# An antibody Fv against an HPF/RaiA family protein

This site posed a problem of mixed chemistry. Its helices displayed leucine and phenylalanine among charged side chains, while nearby loops of small residues offered backbone for hydrogen bonding. A binder had to cover the nonpolar parts without stranding polar groups away from water. The target was an HPF/RaiA family ribosome-associated protein from a Deltaproteobacteria bacterium. All structures and binding changes described here were computed, and none was checked by experiment.

Target sequence: MVTSGKRDGVVVDAPRNASPRQQEELGAFARHCIHRIEKELGTHDRWAIRISTTASGYTSYVEVHHLGVMLEMSGTGADGELATLDAMVRVEQLLRERRG

Starting Fv: VH: EVQLQESGPSLVKPSQTLSLTCSVTGDSITSYYWSWIRKFPGNKLEYMGYILHSGGTNYHPSLKSRISITRDTSKNQYYLQLNSVTTEDTATYYCARGSSSYWGQGTSVTVSS VL: DIVLTQSPATLSVTPGDSVSLSCRASQSVGDALHWYQQKSHESPRLLIKYVDLRLSGIPSRFSGSGSGTDFTLSINSVETEDFGMYFCQQLLSLVPTFGGGTKLEIK

In silico complex, binder last:
């Protein structure tokens, strides 16, 4: 059983202080990043993204599950999109390294 | 609808402090980061710095010794102070929400004796 | 310091032409690159976020491509309202920076 995101297998949890519009924007951005990765590396079983605030900005925690393996990375930035981009770049690097 | 509006003097003498206000409506200044950006004669843009949702700040290295960005959350306003201005600080100054499509109209500032 | 170099500085075209504007970074910025349009007497307008994510309300004739250090803004069939300045911006640095701009002008 997977979470009830817009695409089966993708869950995006926005920060508690995010407005409904900000939640939608962050979700769309995270799905855009996933689409870009999957276009090159193939689809993955599940993604979970959790975005939270910190004193110095935002943190985005990204989990990806594929063929029984779970990879996770975090990223930081001045807003949720930048933090998520940072995390996704790192996750993409790990996924490429494991395809060897 | 998010709206930003700059206000402040249009003329400042060299060596004085430039002070500008950005008034924000339609969004809380504690829910994103908020920027000051300027455009010089000749159409060059410079990102001056920003204030985070938490109140922390980050500044362009070339301005760090003379810039201050502050806020008043009860008024939903944030501010630019630029000390010791010279004629090279003549520019149009914009406030903006992060790097988004929400910008103020800009305010033209001339530094002249 | 990440320097963004935009070329050409000025691009003269006839409405209906298709054009490409270049932005080159002095070091990789990954996908942290935005494109802005600024017309005379207006504030900058964000067209494309993160290389190729076109904002709602931006005409489909605008598209972005590239990665790392080389980025392109393409405008298919330029319309008269498209003339103005175009800037790229990198967001990898703690404080973002802008390129020097390309002026798109008629003829």
């Amino acid at each position: 059983m997977v979470t009830s995101g817009k695409r089966d297998g993708v869950v995006v949890d926005a920060p508690r202080n995010a407005s409904p519009r900000q939640q939608e924007e962050l979700g769309a951005f995270a799905r855009h990043c996933i689409h870009r990765i999957e276009k090159e590396l193939g689809t993955h079983d599940r993604w979970a993204i959790r975005i939270s605030t910190t004193a110095s900005g935002y943190t985005s925690y990204v989990e990806v599950h594929h063929l029984g393996v779970m990879l996770e990375m975090s990223g930081t930035g001045a807003d949720g999109e930048l933090a998520t981009l940072d995390a996704m770049v790192r996750v993409e690097q790990l996924l490429r390294e494991r395809r060897g | 609808e998010v709206q930003l509006q700059e206000s402040g003097p249009s003329l400042v003498k060299p060596s004085q402090t430039l002070s500008l206000t950005c008034s924000v409506t339609g969004d809380s200044i504690t829910s994103y980061y908020w920027s000051w950006i300027r455009k010089f004669p000749g159409n060059k843009l410079e990102y001056m710095g920003y204030i985070l949702h938490s109140g922390g700040t980050n500044y362009h290295p070339s301005l760090k010794s003379r810039i201050s960005i502050t806020r008043d959350t009860s008024k939903n306003q944030y501010y630019l102070q630029l000390n010791s201005v010279t004629t090279e600080d003549t520019a149009t100054y914009y406030c903006a929400r992060g790097s988004s499509s929400y910008w103020g109209q800009g305010t033209s500032v001339t530094v002249s004796s | 310091d990440i320097v963004l170099t935009q070329s050409p500085a000025t691009l003269s075209v006839t409405p209906g032409d298709s054009v490409s504007l270049s932005c080159r970074a002095s070091q990789s910025v990954g996908d942290a690159l935005h494109w802005y349009q600024q017309k005379s007497h207006e504030s900058p307008r964000l067209l494309i976020k993160y290389v190729d994510l076109r904002l709602s309300g931006i005409p489909s004739r605008f598209s972005g491509s590239g990665s790392g250090t080389d980025f392109t803004l393409s405008i298919n069939s330029v319309e008269t309202e498209d003339f103005g300045m175009y800037f790229c911006q990198q967001l990898l640095s703690l404080v973002p920076t802008f390129g020097g701009g390309t002026k798109l002008e008629i003829k």

Binder residues are labelled VH or VL and numbered sequentially along each chain, not by an antibody convention.

Round 1. VH Asp27Glu and VH Tyr32Ser, both in CDR-H1, together outperformed the starting design in silico. Asp27 had made no steady contact, whereas Glu27 packed against and hydrogen-bonded to target Ser19 and Gln22, plausibly thanks to its extra methylene. Ser32 gave up the tyrosine's packing and hydrogen bond with target Asp79, but VH Ser99 now bonded to that residue. A few contacts elsewhere were lost, and neither swap could be credited alone. The pair became the running best.

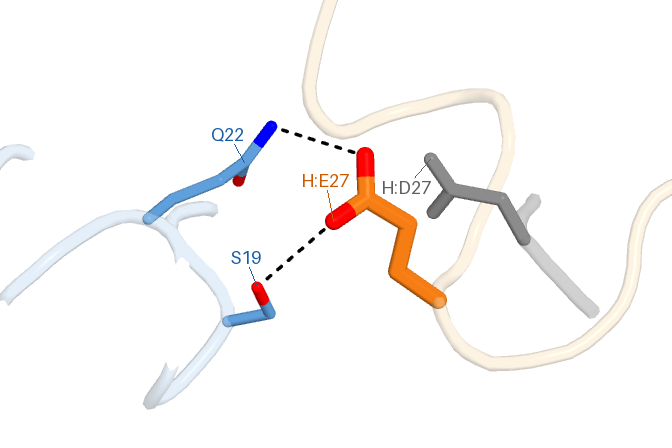
VH Asp27Glu beside target Ser19 and Gln22, with the old side chain gray, the new one orange and target residues blue. Here and below, any dashes link polar atoms that lie close in one sampled model; the text goes by what most predictions agree on, which may be fewer bonds.

Round 2. VH Gly98Phe, in CDR-H3, came out far behind in the prediction. The glycine had only grazed target Asp79, and the variant could not be placed reliably on the target. There was probably no room for a ring where there had been no side chain.

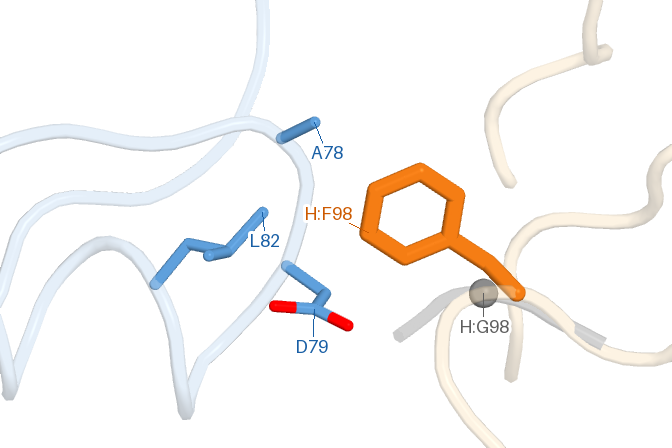
VH Gly98Phe laid onto the earlier pose, with target Ala78, Asp79 and Leu82.

Round 3. With VH Tyr33His and VH His53Lys, computed binding fell sharply. Tyr33 had rested on target Ala78 and Asp79. His53, in CDR-H2, had packed against target Thr53, Gly57 and Tyr58 and hydrogen-bonded to the backbone of Thr54. No dependable model of the complex emerged, and either ring change could have been responsible.

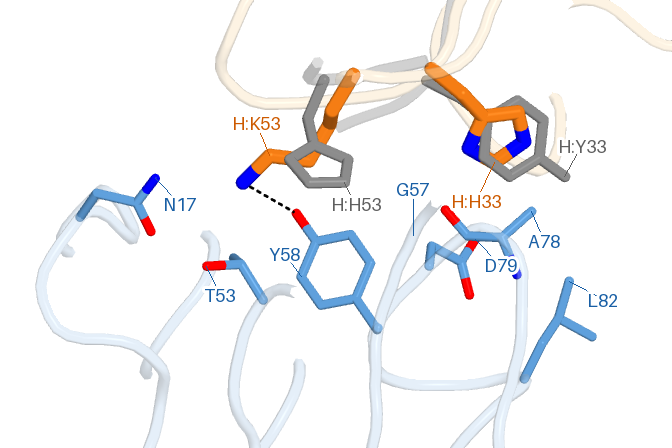
VH Tyr33His and VH His53Lys, with target residues including Thr53, Tyr58, Ala78 and Asp79.

Round 4. VL Ala32Asp with VL Leu91Phe was computed to be strongly unfavorable. Ala32 had lightly touched target Leu85, and Leu91 had brushed target Leu82. The variant's binding mode was unresolved, but a carboxylate beside a leucine could be costly to desolvate, and the larger ring may have been crowded.

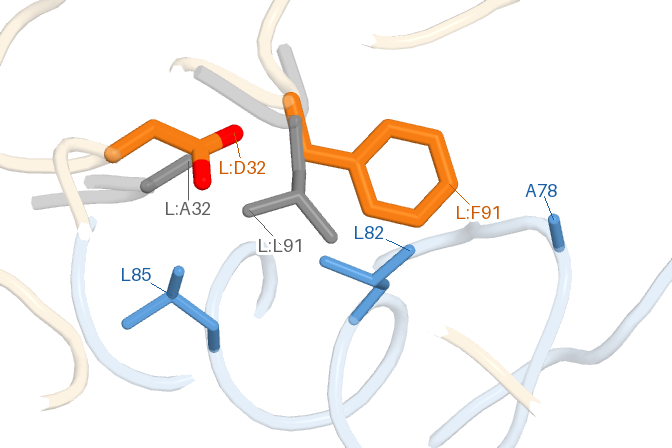
VL Ala32Asp and VL Leu91Phe laid onto the earlier pose, with target Ala78, Leu82 and Leu85.

Round 5. VH Thr30Val and VL Lys49Pro underperformed badly in silico, leaving no trustworthy pose. Thr30 had bonded to target Asn17 through its backbone, which valine could in principle also do. Proline, however, could not replace the salt bridge from framework Lys49 to target Glu81 and might have distorted the chain, making it the likelier cause.

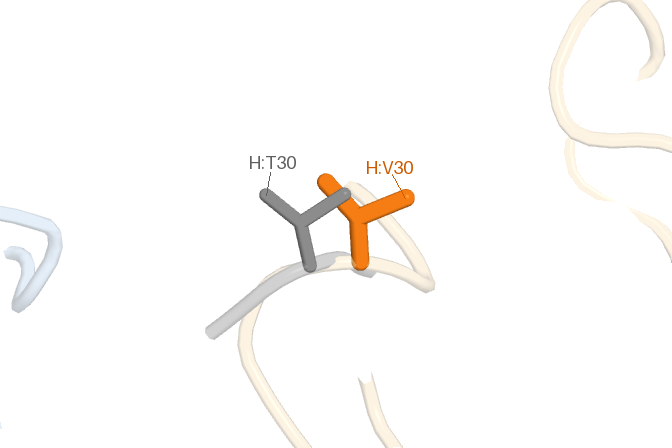
VH Thr30Val, with no target residue near enough to be drawn.

Round 6. VL Tyr50His and VL Asp52Glu, both in CDR-L2, sent computed binding far down. Tyr50 had covered target Phe29, Glu81, Leu82 and Leu85. Histidine kept the Phe29 contact and a hydrogen bond to Glu81 but missed both leucines. Glu52 retained the salt bridge to target Arg36, though it packed on target His32 instead of hydrogen-bonding to it. The pose shifted, and VH Glu27 lost its hydrogen bonds, so the disturbance reached across the interface.

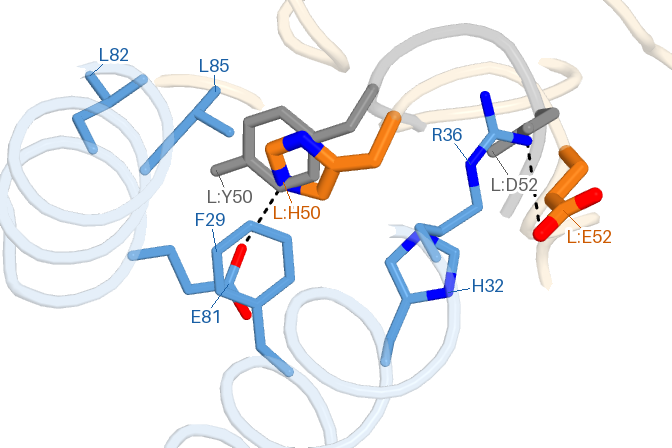
VL Tyr50His and VL Asp52Glu, with target Phe29, His32, Arg36, Glu81, Leu82 and Leu85.

Round 7. VH Glu27Asp plus VH His53Gln finished well behind the running best in the prediction, with no credible placement. The shorter acid presumably fell short of target Ser19 and Gln22 again. Glutamine could still donate a hydrogen bond but lacked a ring to lay against target Gly57 and Tyr58.

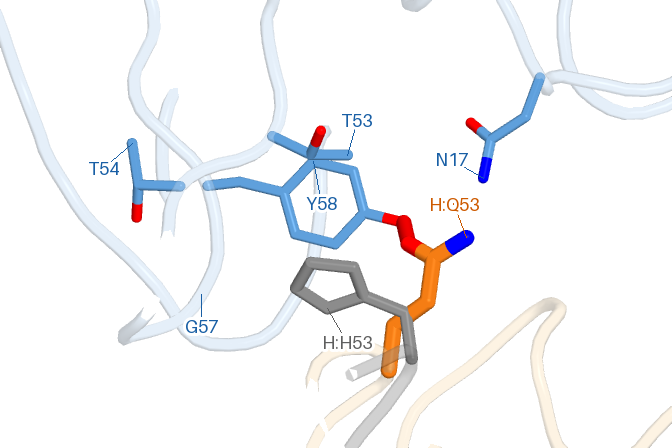
VH His53Gln, with target Asn17, Thr53, Thr54, Gly57 and Tyr58.

Round 8. VH His53Thr and VL Ala32Leu were computed to be highly unfavorable together. Threonine was probably too short to reproduce the histidine's contacts, and leucine may have overfilled the space beside target Leu85. With the complex too uncertain to inspect, both explanations remained conjecture.

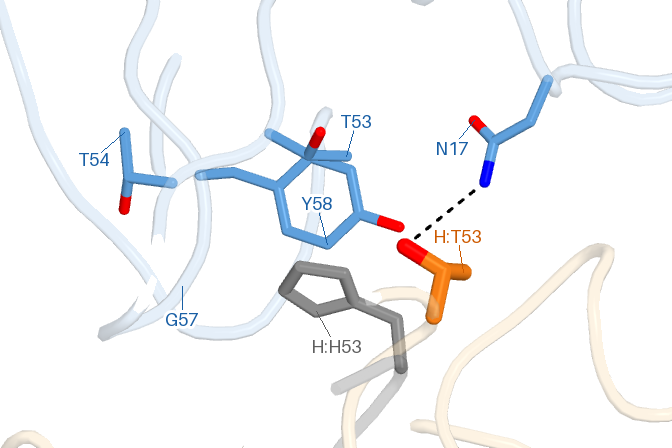
VH His53Thr, with target Asn17, Thr53, Thr54, Gly57 and Tyr58.

Round 9. Computed binding dropped steeply for VH Ser99Tyr with VL Leu53Ile. Ser99 had bonded to target Asp79 through both backbone and side chain while touching Leu82, a snug setting that tyrosine seemed unlikely to fit. Leu53 had packed on target His32. No reliable pose was found to show how either new residue behaved.

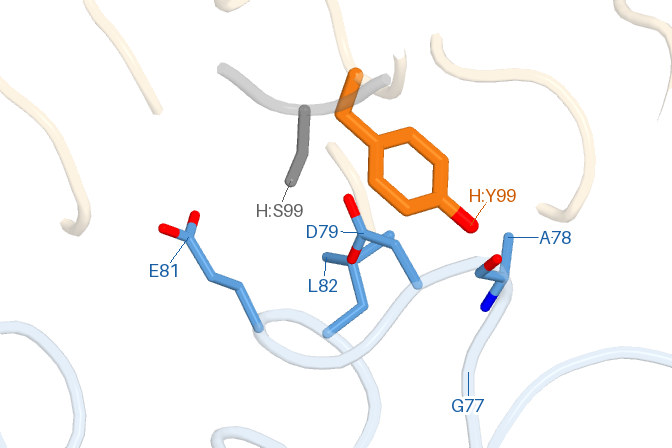
VH Ser99Tyr laid onto the earlier pose, with target Gly77, Ala78, Asp79, Glu81 and Leu82.

Round 10. VH Tyr33Ile and VH Ser99Asn underperformed the running best in silico. Ile33 only skimmed target Ala78, where the ring had packed on both Ala78 and Asp79. Asn99 lost the serine's hydrogen bonds to Asp79 and its packing on Leu82, and VH Leu52 came away from Ala78. Both swaps appeared to loosen the hold on the same target loop.

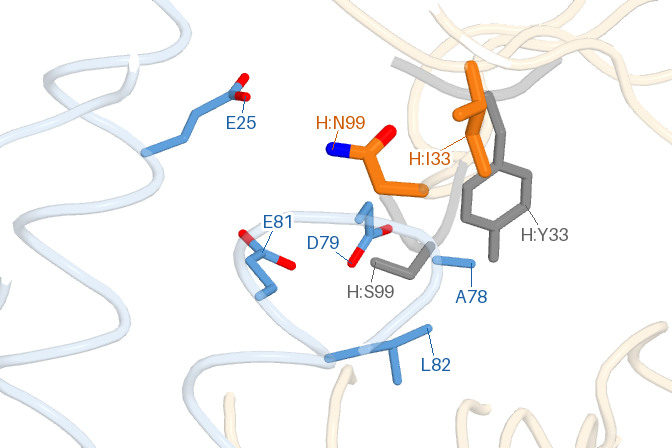
VH Tyr33Ile and VH Ser99Asn, with target Glu25, Ala78, Asp79, Glu81 and Leu82.

Round 11. VL Tyr50His alone came out far behind in the prediction, and its position on the target was uncertain. This swap was therefore harmful in the model even without the VL Asp52Glu of round 6. The smaller, more polar ring probably could not cover target Phe29, Leu82 and Leu85 as tyrosine had.

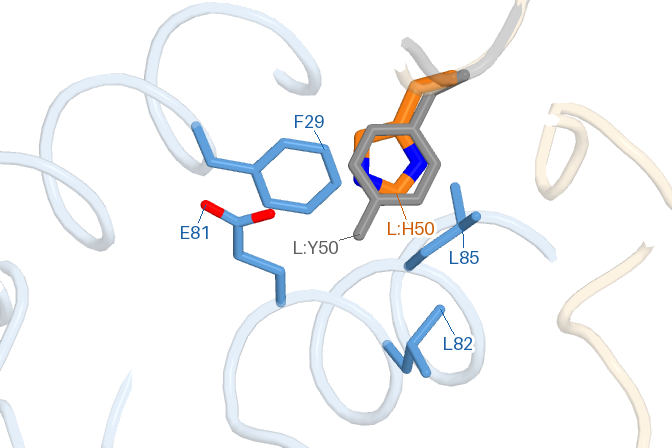
VL Tyr50His, with target Phe29, Glu81, Leu82 and Leu85.

Round 12. On its own, VH His53Lys lowered computed binding greatly and yielded no convincing complex. It could thus have accounted for round 3 by itself. A flexible, charged chain seemed a poor substitute for a flat ring that both packed on target Tyr58 and bonded to the Thr54 backbone.

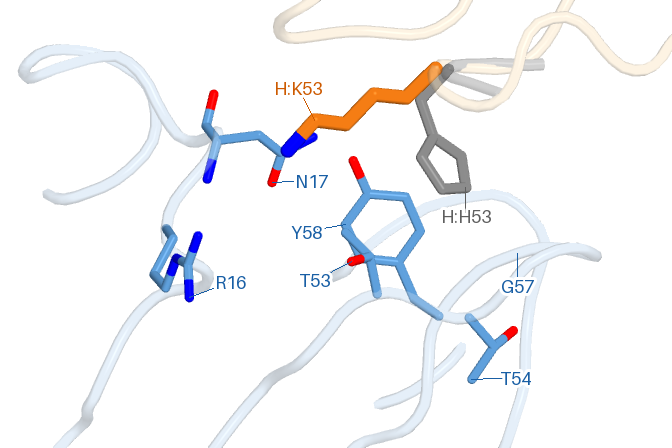
VH His53Lys laid onto the earlier pose, with target Arg16, Asn17, Thr53, Thr54, Gly57 and Tyr58.

Round 13. VH Leu52Phe with VL Tyr50Asp was computed to be very unfavorable, and the Fv had no well-defined placement. Leu52 had packed on target Ala78, where a ring might have been too bulky. Asp50 would have removed the aromatic cover from the target's leucines and put a negative charge near target Glu81.

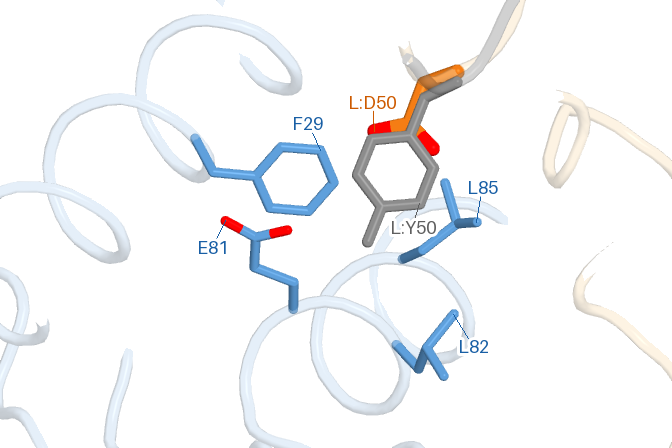
VL Tyr50Asp laid onto the earlier pose, with target Phe29, Glu81, Leu82 and Leu85.

Round 14. With VL Asp31Leu, in CDR-L1, computed binding went up. The aspartate had formed a salt bridge with target Arg36, whereas leucine packed against Arg36 and Leu85. VH Leu52 and Ser54 also regained contact with target Ser56 and Ala55, respectively. An exposed salt bridge often contributes little because water competes for both charges, so covering nonpolar surface was plausibly worth more. This became the running best.

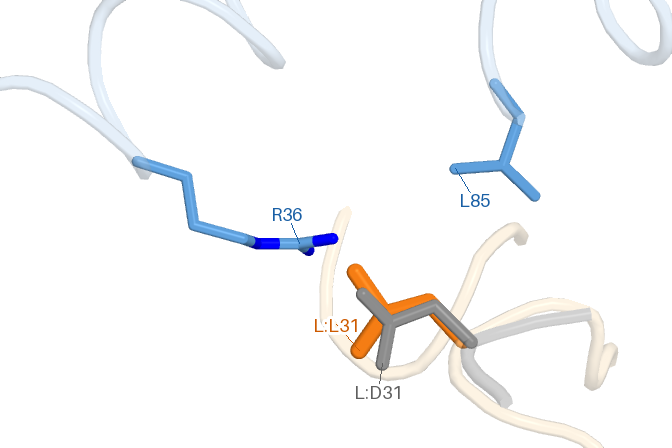
VL Asp31Leu, with target Arg36 and Leu85.

Round 15. VH Tyr33Phe and VL Leu53Phe came out ahead in the prediction. Phe33 kept the tyrosine's packing on target Ala78, Asp79 and Leu82, suggesting that the hydroxyl was dispensable. Phe53 extended the leucine's contact with target His32 to Ala28 and Phe29. That broader coverage was the more visible gain, although the swaps were not tested separately. Both were carried forward.

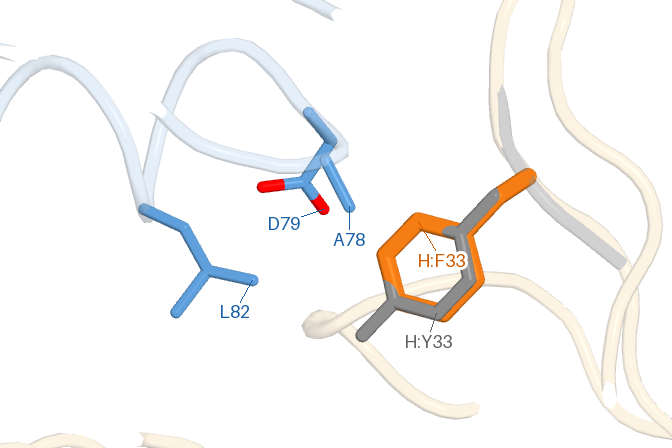
VH Tyr33Phe, with target Ala78, Asp79 and Leu82.

Round 16. VH Tyr50Arg and VL Tyr50Gly underperformed by a wide margin in silico. VH Arg50 still packed on target Ala78, but VL Gly50 lost the tyrosine's packing and its hydrogen bond to target Glu81. New contacts from VL Lys49 to target Phe29 and Glu81 evidently did not compensate, and VH Glu27 and Ser54 also lost hydrogen bonds. The missing VL ring seemed the main cause.

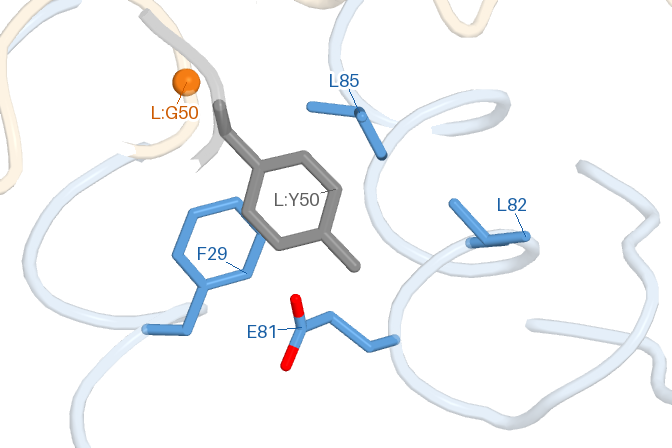
VL Tyr50Gly, with target Phe29, Glu81, Leu82 and Leu85.

The best design overall came from round 15 and carried VH Asp27Glu, Tyr32Ser and Tyr33Phe with VL Asp31Leu and Leu53Phe. It far outperformed the start in silico, and its interface was modelled with confidence.

Final Fv: VH: EVQLQESGPSLVKPSQTLSLTCSVTGESITSSFWSWIRKFPGNKLEYMGYILHSGGTNYHPSLKSRISITRDTSKNQYYLQLNSVTTEDTATYYCARGSSSYWGQGTSVTVSS VL: DIVLTQSPATLSVTPGDSVSLSCRASQSVGLALHWYQQKSHESPRLLIKYVDFRLSGIPSRFSGSGSGTDFTLSINSVETEDFGMYFCQQLLSLVPTFGGGTKLEIK

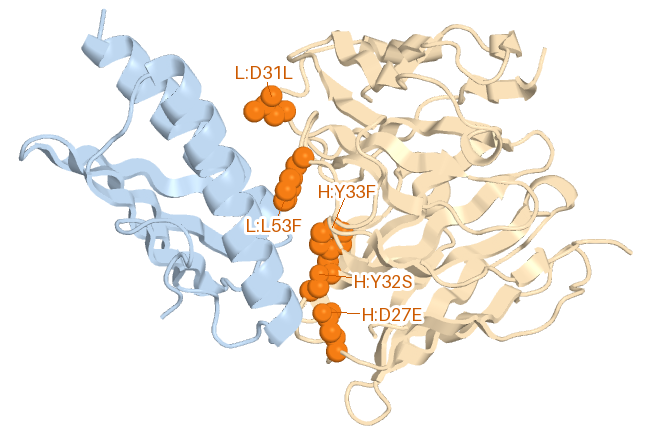
The final complex, with the target pale blue, the binder pale orange and side chains that differ from the start as orange spheres.

On the target's helices, the predictions favored broad nonpolar cover: tyrosine at VL 50 over Phe29, Leu82 and Leu85, leucine at VL 31 against Leu85, and phenylalanine at VL 53 along Ala28, Phe29 and His32. Around the target's loops, they favored histidine at VH 53 by Thr54 and Tyr58, an aromatic ring at VH 33 over Ala78, and serine at VH 99 bonding to Asp79. Polar support came from VH Glu27 reaching target Ser19 and Gln22, and from VL Lys49 pairing with target Glu81, while a salt bridge to target Arg36 appeared expendable.

The predictions most clearly disfavored replacing VL Tyr50 or VH His53, or putting a bulky ring at VH 98. They also argued against enlarging VH Ser99 or VL Ala32, though that evidence came only from paired swaps.